# Designing an antibody Fv against a DUF4156 domain-containing protein

Target, a DUF4156 domain-containing protein from Roseobacteraceae (possibly one domain of it): MKLAVAGVVALGVLAGCTDSQNRIAFDGQYFRTKVSKVDKQRHVFTVRIRDVARSLDGAREAGRHAGVSYCVENYGSSKITWAVGPDTPPEELQIVDNTLVFQGVCPQL

Starting Fv: VH: QVQLVQSGAEVKKPGASVKVSCKASGYTFTSYTIQWVRQAPGQGLEWMGEIDPEDGETEYTENFKDRVTMTRDTSTSTVYMELSSLRSEDTAVYYCARWQLSKYGSNILDVWGQGTLVTVSS VL: DIQMTQSPSSLSASVGDRVTITCGASENIRNYLNWYQQKPGKAPKLLIYGADNLADGVPSRFSGSGSGTDFTLTISSLQPEDFATYYCQNGRKPPVTFGQGTKVEIK

Predicted starting complex, target first:
Amino acid sequence: MKLAVAGVVALGVLAGCTDSQNRIAFDGQYFRTKVSKVDKQRHVFTVRIRDVARSLDGAREAGRHAGVSYCVENYGSSKITWAVGPDTPPEELQIVDNTLVFQGVCPQL
Amino acid sequence: QVQLVQSGAEVKKPGASVKVSCKASGYTFTSYTIQWVRQAPGQGLEWMGEIDPEDGETEYTENFKDRVTMTRDTSTSTVYMELSSLRSEDTAVYYCARWQLSKYGSNILDVWGQGTLVTVSS
Amino acid sequence: DIQMTQSPSSLSASVGDRVTITCGASENIRNYLNWYQQKPGKAPKLLIYGADNLADGVPSRFSGSGSGTDFTLTISSLQPEDFATYYCQNGRKPPVTFGQGTKVEIK
């Protein structure tokens, strides 16, 4: 993907630099994120965001960034369909043991 | 059933150190940070800092960073707050409290220890 | 850091009075504002969270309102057991910050 070459490289570098020295701040806080595919459906994914109590606003944006990075790297597109995502109202979010979980679908063509 | 139990009252002389313990039970100890808050007689609540029991990371206020050390022991589900170079103005009740994200997105101190009175007198 | 400012610092009122306490935040904290009640010799107890949600076991005469930077705690009909100091607390993010407290005394 021509657009994805630039986007994938930039997002891939940022995603690969999520250790404590090169982390991206969201709402002035740092979050650890993990993106996992659902079963063998690589376009369906979850994002786990730890330490949500540092800032819910920050955690939402960290999760958005992680999902976008995943879909750009694997599918060349940032257009995600979220089942539970960064714009889900707080009372509808899935939070257990200070961990926020998003679920989304990368675009398929 | 979630509970924070603190060590008993202490009397110290100026220049000494005090170490207050806070034992957690009834929840996953490593999933939530513990905040330390003190209250001098007749005064308001003063946040001192926090510790993340998972990795031992701490954050202290400017007022205490040179004199406070917070540690944890995951095998006993206990956090400790040590305050050194005590002064008479350090006389206060010291509380530990659990930092929790509420259902509606606000972060609360949902469980408090009973408090530990530390008296610093000549 | 988000600074929290309470008003008044103290008040006296009669049983049955309506009491109002205000809390201002130095920046927008959405509705992430909590209120605590503290009685002498006791740890603070969560009263209201997320600006307007009563904690379990809190009587309905307590209510909260506000968003952004301006928040209010109201006791609709003051009871003798409501003698306490009330604190607001920034619930948006660390560092944890409290208002200076409001002492409510019953006449």
């Amino acid at each position: 993907m021509k657009l994805a070459v630039a986007g994938v490289v930039a997002l891939g570098v940022l995603a690969g630099c999520t250790d404590s020295q090169n982390r991206i701040a969201f709402d002035g806080q740092y979050f650890r994120t993990k993106v996992s595919k659902v079963d063998k459906q690589r376009h369906v994914f979850t994002v786990r965001i730890r330490d949500v109590a540092r800032s819910l606003d920050g955690a939402r944006e960290a999760g958005r960034h992680a999902g976008v990075s995943y879909c750009v790297e694997n599918y060349g597109s940032s257009k995600i369909t979220w089942a539970v995502g960064p714009d889900t109202p707080p009372e509808e979010l899935q939070i257990v043991d200070n961990t926020l979980v998003f679920q989304g679908v990368c675009p398929q063509l | 059933q979630v509970q924070l139990v603190q060590s008993g009252a202490e009397v110290k002389k100026p220049g000494a150190s005090v170490k207050v313990s806070c034992k957690a039970s009834g929840y996953t100890f490593t999933s939530y940070t513990i905040q330390w808050v003190r209250q001098a007689p007749g005064q308001g609540l003063e946040w001192m800092g926090e510790i993340d029991p998972e990795d031992g990371e701490t954050e202290y206020t400017e007022n205490f960073k040179d004199r406070v050390t917070m540690t944890r022991d995951t095998s006993t589900s206990t956090v400790y707050m040590e305050l050194s170079s005590l002064r008479s103005e350090d006389t206060a009740v010291y509380y530990c409290a659990r930092w929790q994200l509420s259902k509606y997105g606000s972060n609360i101190l949902d469980v408090w220890g009973q408090g530990t009175l530390v008296t610093v007198s000549s | 850091d988000i600074q929290m400012t309470q008003s008044p610092s103290s008040l006296s009122a009669s049983v049955g009075d309506r009491v109002t306490i205000t809390c201002g935040a130095s920046e927008n904290i959405r509705n992430y504002l909590n209120w605590y009640q503290q009685k002498p010799g006791k740890a603070p107890k969560l009263l209201i969270y997320g600006a307007d949600n009563l904690a379990d076991g809190v009587p309905s005469r307590f209510s909260g309102s506000g968003s952004g930077t301006d928040f209010t705690l109201t006791i609709s009909s003051l009871q003798p057991e409501d003698f306490a100091t009330y604190y607001c607390q920034n619930g948006r993010k660390p560092p944890v910050t409290f208002g200076q407290g409001t002492k409510v005394e019953i006449k």

The site spans helical target residues (V52, A53, R54, L56, D57, P90 and E91), strand residues (R32, R50 and I95) and loop residues (R23, D27, Q29, D51, S55, D97 and N98). In the starting complex, CDR-H1 lies by target D97 and N98, acidic CDR-H2 faces R50 and R54, CDR-H3 covers V52 and A53, and basic VL residues meet D27 and D57.

All structures and binding outcomes here are computed, with no measurements behind them. Each variant makes one swap in the parent, meaning the best design so far. VH and VL are each numbered sequentially, without an antibody numbering scheme.

## 1. VH Y104L

When VH Y104L is introduced, the predicted complex with the target is about as tight as before. In the parent, this CDR-H3 tyrosine rests against target E91. Leucine gives up the ring and its hydroxyl, but the variant cannot be placed reliably on the target, so its contacts are unknown and the tie says little about what the position prefers. The starting design remains the parent.

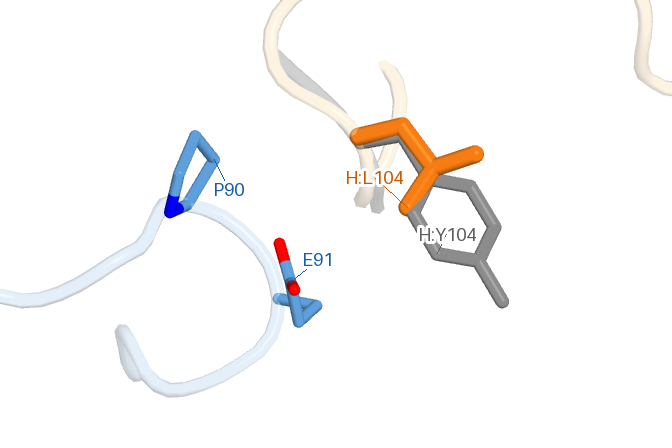
VH Y104L beside target P90 and E91, with the old side chain in gray, the new one in orange and target residues in blue. The close-ups each come from a single predicted structure, whose polar contacts are dashed; the text goes by what most predictions agree on, which may be fewer bonds.

## 2. VH W99L

As a result of VH W99L, predicted affinity increases greatly. The CDR-H3 tryptophan lies against target A53 and hydrogen-bonds to its backbone. Leucine keeps the nonpolar contact and gives up the hydrogen bond.

The rest of the interface shifts too. VH T28 gains a hydrogen bond to target D97, VH D52 a salt bridge to target R32, and VL P94 a backbone hydrogen bond to target Q29. Meanwhile VH L101 leaves target I95, and VH N107 no longer presses against A53. A plausible reading is that a smaller side chain at this spot lets the surrounding loops settle better. The variant becomes the parent.

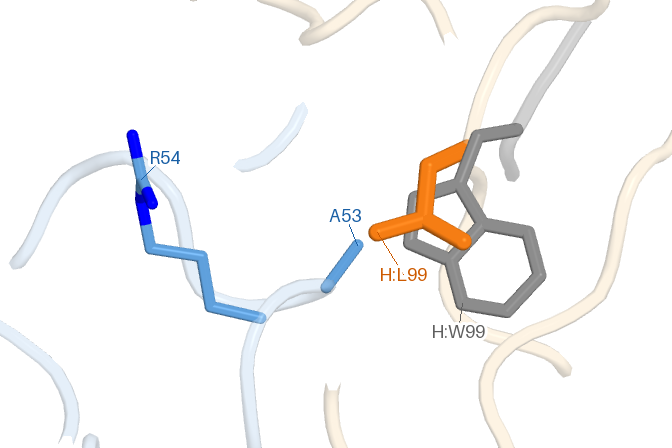
VH W99L near target A53 and R54.

## 3. VL R30L

With VL R30L, the binder is expected to bind the target far less avidly. The parent's CDR-L1 arginine forms a salt bridge with target D57. No dependable structure emerges for the variant, but leucine can offer a carboxylate neither a charge nor a hydrogen bond, which may account for the loss. The parent keeps R30.

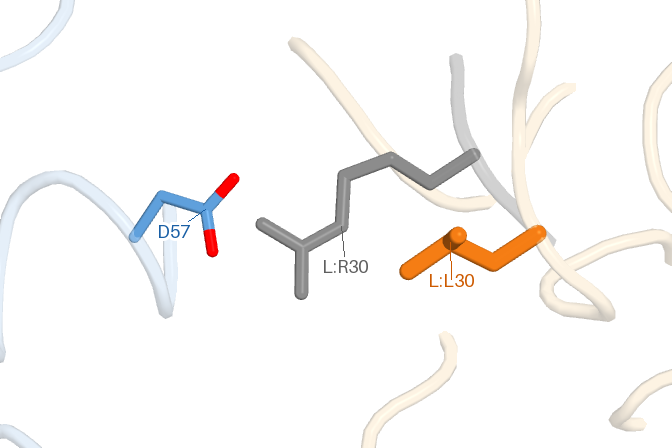
VL R30L next to target D57.

## 4. VH Y32W

VH Y32W vs. the parent: much weaker in the prediction. This CDR-H1 tyrosine sits against target D97 and N98. Tryptophan is also aromatic, but it is larger and lacks the hydroxyl, so it may fit poorly against this polar loop. That is only an inference, because the variant's position on the target is uncertain. The swap is dropped.

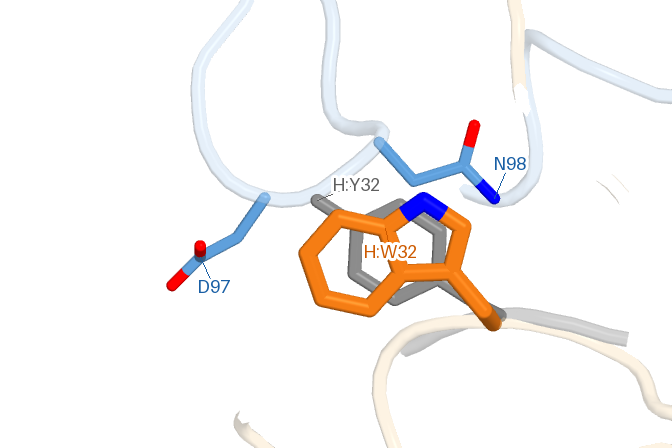
VH Y32W by target D97 and N98.

## 5. VH L99Y

When VH L99Y is introduced, the modelled complex is far weaker. The parent's leucine touches target A53, while the tyrosine variant yields no trustworthy binding geometry. Both aromatic residues seen at this CDR-H3 position fare much worse than leucine, which suggests that the space beside A53 suits a compact aliphatic group better than a rigid ring. L99 stays.

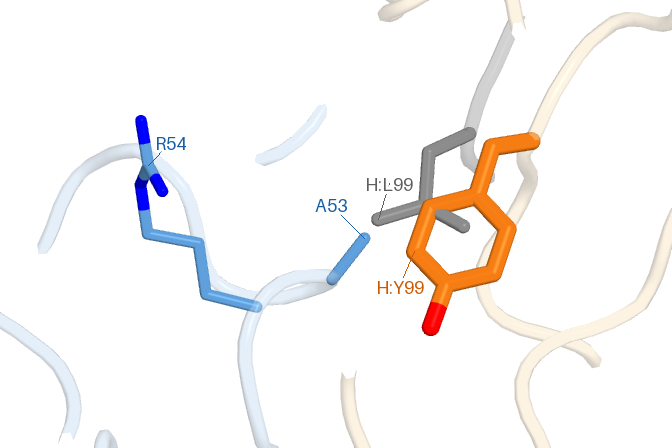
VH L99Y alongside target A53 and R54.

## 6. VH N107S

As a result of VH N107S, computed affinity increases. Asparagine and serine at this CDR-H3 position both hydrogen-bond to the backbone of target A53. Elsewhere, the backbone hydrogen bond from VL P94 to target Q29 disappears, so no added contact explains the gain. Serine may simply supply the same bond with less bulk and less flexibility to lose on binding. The new parent carries VH L99 and S107.

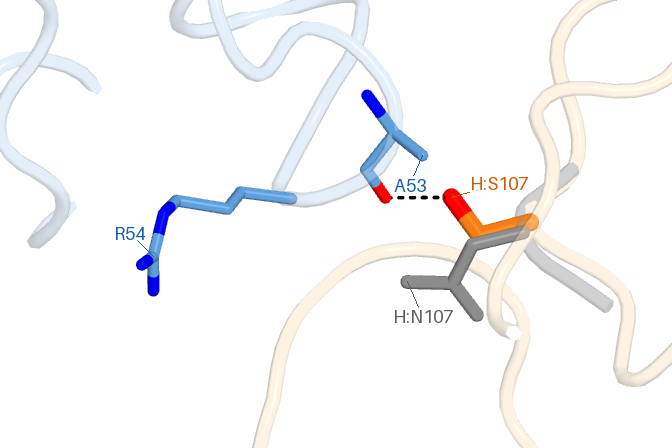
VH N107S near target A53 and R54.

## 7. VL K93R

With VL K93R, the binder may well bind the target more avidly, according to the prediction. The CDR-L3 lysine lies along target D27 and forms a salt bridge with it, and arginine does the same. Its flat guanidinium group can engage both oxygens of a carboxylate, which could make for a better pairing, though the contacts themselves show no difference. R93 joins VH L99 and S107 in the parent.

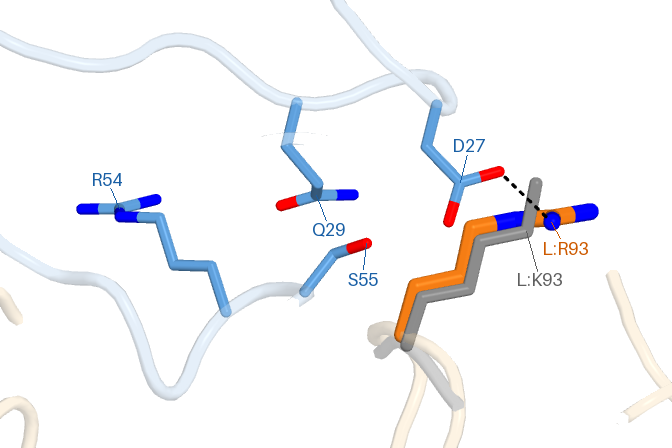
VL K93R with target D27, Q29, R54 and S55.

## 8. VH Y32K

VH Y32K vs. the parent: predicted to be weaker. A lysine might seem a natural partner for target D97, yet it makes no lasting contact with the target, whereas tyrosine lies against both D97 and N98. Nearby VH T28 also loses its hydrogen bond to D97, and a new salt bridge between VH E59 and target R54 does not make up the difference. Since tryptophan also falls short, this CDR-H1 position seems to depend on tyrosine's particular size and shape. Y32 is retained.

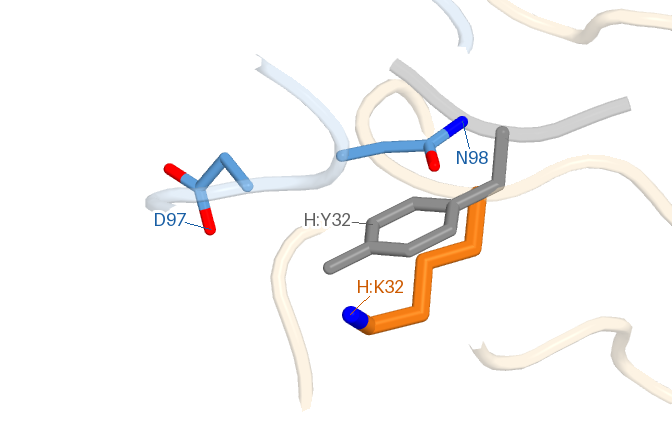
VH Y32K close to target D97 and N98.

## 9. VH Q100K

When VH Q100K is introduced, the predicted complex is essentially no different in strength. Glutamine at this CDR-H3 position only grazes target A53, and so does lysine. The added charge finds no partner on the target, consistent with a side chain that contributes little to the interface. The parent is unchanged.

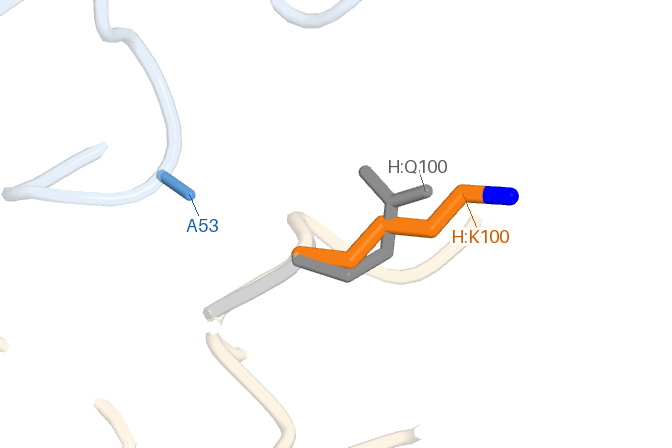
VH Q100K near target A53.

## 10. VL R92K

As a result of VL R92K, modelled affinity holds. The CDR-L3 arginine forms a salt bridge with target D27. Lysine keeps it, adds another with target D57, and makes a backbone hydrogen bond with target S55. These extra contacts bring no clear benefit, so either basic residue appears to serve here. The advantage of arginine at VL 93 evidently does not extend to its neighbor. The parent keeps R92.

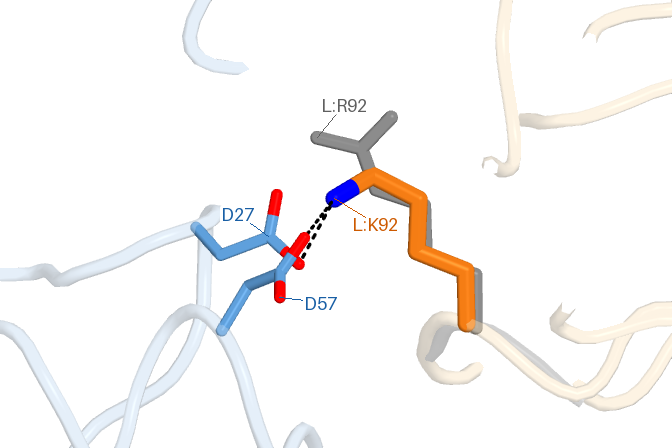
VL R92K with target D27 and D57.

## 11. VH D55L

With VH D55L, the binder is predicted to bind the target much as before. The CDR-H2 aspartate forms a salt bridge with target R32, while leucine leans against that arginine instead. VH L101 also loses touch with target V52. Nonpolar contact may compensate for the lost charge pair, or the pair may matter little because VH D52 also engages R32. The swap is not carried forward.

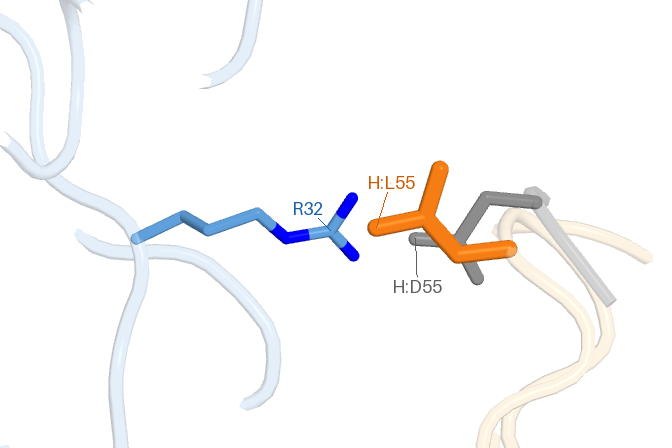
VH D55L beside target R32.

## 12. VH E57D

VH E57D vs. the parent: about equivalent in computed affinity. The CDR-H2 glutamate reaches target R23 to form a salt bridge. Aspartate, one methylene shorter, only brushes it. The bridge therefore seems to add little, as is common for charge pairs that must compete with water. E57 stays in the parent.

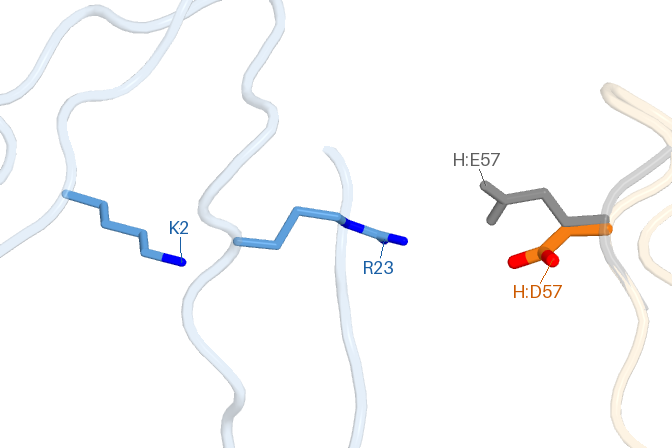
VH E57D with target K2 and R23.

## 13. VH S31A

When VH S31A is introduced, the complex is expected to be about as tight as the parent's. Both serine and alanine at this CDR-H1 position touch target D97 and make a backbone hydrogen bond with target N98, so the serine hydroxyl appears dispensable. VL P94 regains its backbone hydrogen bond to target Q29, without a clear effect. The parent keeps S31.

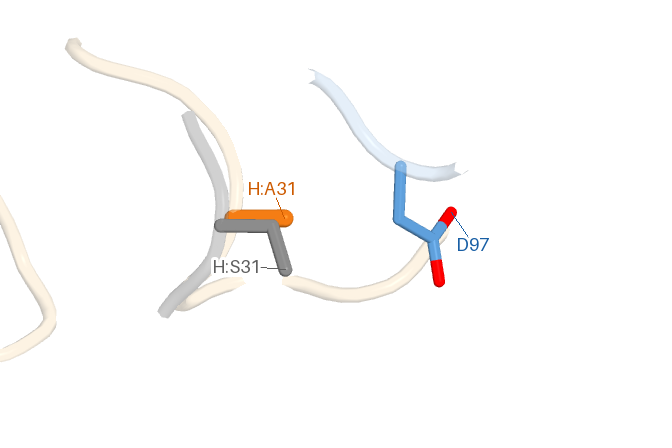
VH S31A next to target D97.

## 14. VL R30F

As a result of VL R30F, predicted affinity decreases. The CDR-L1 arginine both lies against target D57 and forms a salt bridge with it, while phenylalanine makes only glancing contact. The loss is smaller than with leucine, but both swaps suggest that a hydrophobic side chain is a poor neighbor for this carboxylate. The variant is set aside.

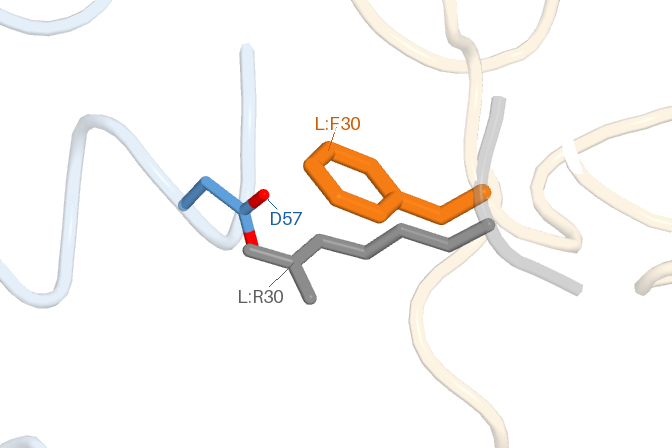
VL R30F by target D57.

## 15. VL R30N

With VL R30N, the modelled binder may well bind the target just as before. Asparagine replaces the salt bridge to target D57 with a hydrogen bond. VL R93 now touches target Q29 and VL P94 makes a backbone hydrogen bond to it, while VH L101 loses contact with target V52.

Set beside leucine and phenylalanine, this suggests that D57 needs a polar partner, which need not be charged, although the new Q29 contacts may also help. With no clear gain, the parent keeps R30.

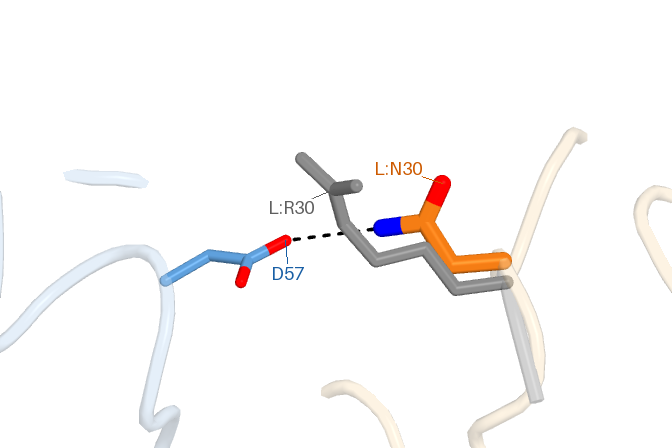
VL R30N near target D57.

## 16. VH S107L

VH S107L vs. the parent: predicted to be far weaker. The CDR-H3 serine hydrogen-bonds to the backbone of target A53, as asparagine did before it. The leucine variant has no reliable modelled placement. Leucine is close to asparagine in size but its side chain cannot hydrogen-bond, so missing polarity, perhaps along with crowding, is a likely cause. S107 stays.

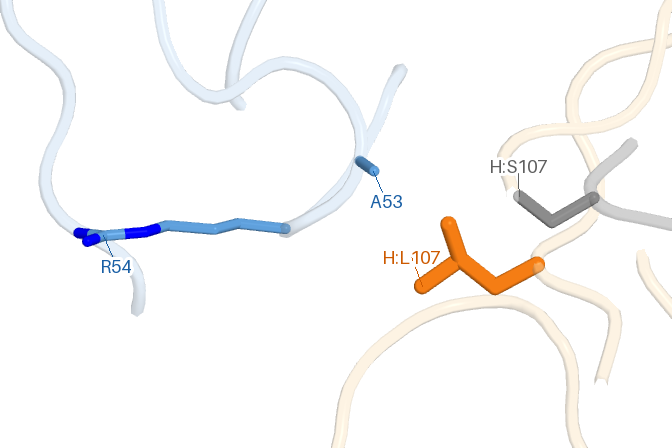
VH S107L beside target A53 and R54.

## 17. VH S31Y

When VH S31Y is introduced, the computed complex is no different in strength to any clear degree. Tyrosine keeps serine's contact with target D97 and the backbone hydrogen bond with N98, and also reaches target R50. VH T30 gains a backbone hydrogen bond with R50, while VH T28 loses its hydrogen bond to D97. These changes may offset each other. Serine, alanine and tyrosine all perform alike at this CDR-H1 position, and the parent is unchanged.

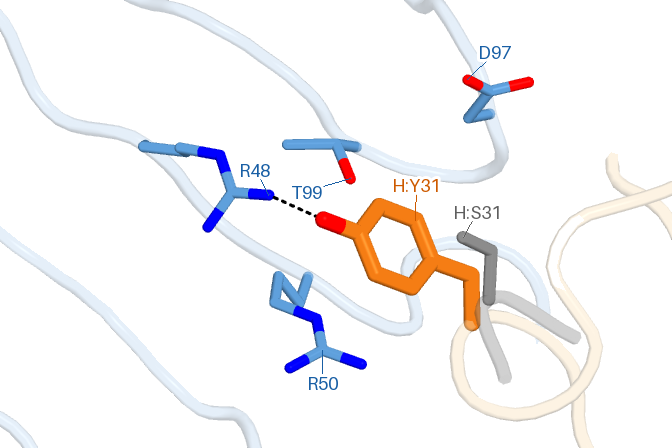
VH S31Y among target R48, R50, D97 and T99.

## The resulting design

The best design overall is variant 7, which carries VH W99L, VH N107S and VL K93R. It is predicted to bind far better than the starting Fv, and its interface is modelled with confidence.

Final Fv: VH: QVQLVQSGAEVKKPGASVKVSCKASGYTFTSYTIQWVRQAPGQGLEWMGEIDPEDGETEYTENFKDRVTMTRDTSTSTVYMELSSLRSEDTAVYYCARLQLSKYGSSILDVWGQGTLVTVSS VL: DIQMTQSPSSLSASVGDRVTITCGASENIRNYLNWYQQKPGKAPKLLIYGADNLADGVPSRFSGSGSGTDFTLTISSLQPEDFATYYCQNGRRPPVTFGQGTKVEIK

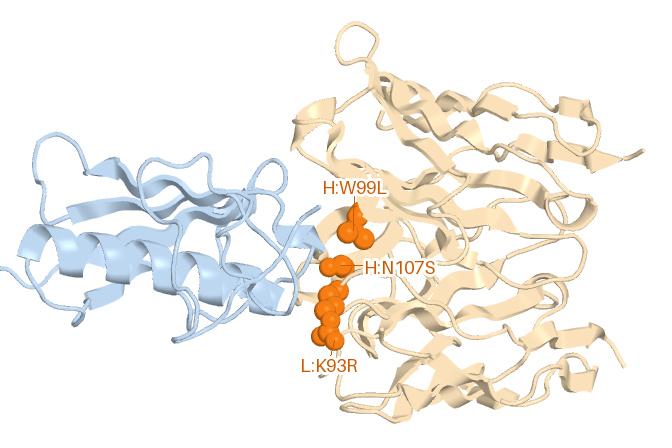
The whole final complex, with the target in pale blue, the binder in pale orange and side chains that differ from the start as orange spheres.

## What this target wants from a binder

Around target A53, the predictions favor compact CDR-H3 side chains: leucine at VH 99 for nonpolar contact, and serine at VH 107 for a hydrogen bond to the target backbone. Against target D97 and N98, they favor tyrosine at VH 32. The acidic target residues D27 and D57 call for basic or polar partners, with arginine preferred at VL 93, arginine or lysine at VL 92, and arginine or asparagine at VL 30.

Acidic CDR-H2 faces target R23, R32, R50 and R54, though the salt bridges from VH D55 and E57 each appear dispensable. VH 31 and 100 also tolerate the swaps tried, while the tie at VH 104 is less certain. VH E50, D52 and E54, along with VH L101 against target V52, A53 and L56, contribute modelled contacts but are untested.

The predictions argue against aromatic rings at VH 99, leucine at VH 107, tryptophan or lysine at VH 32, and hydrophobic residues at VL 30. They also give no reason to pursue extra contacts for their own sake: the favored swaps at VH 107 and VL 93 add none, and several variants that add contacts only match the parent.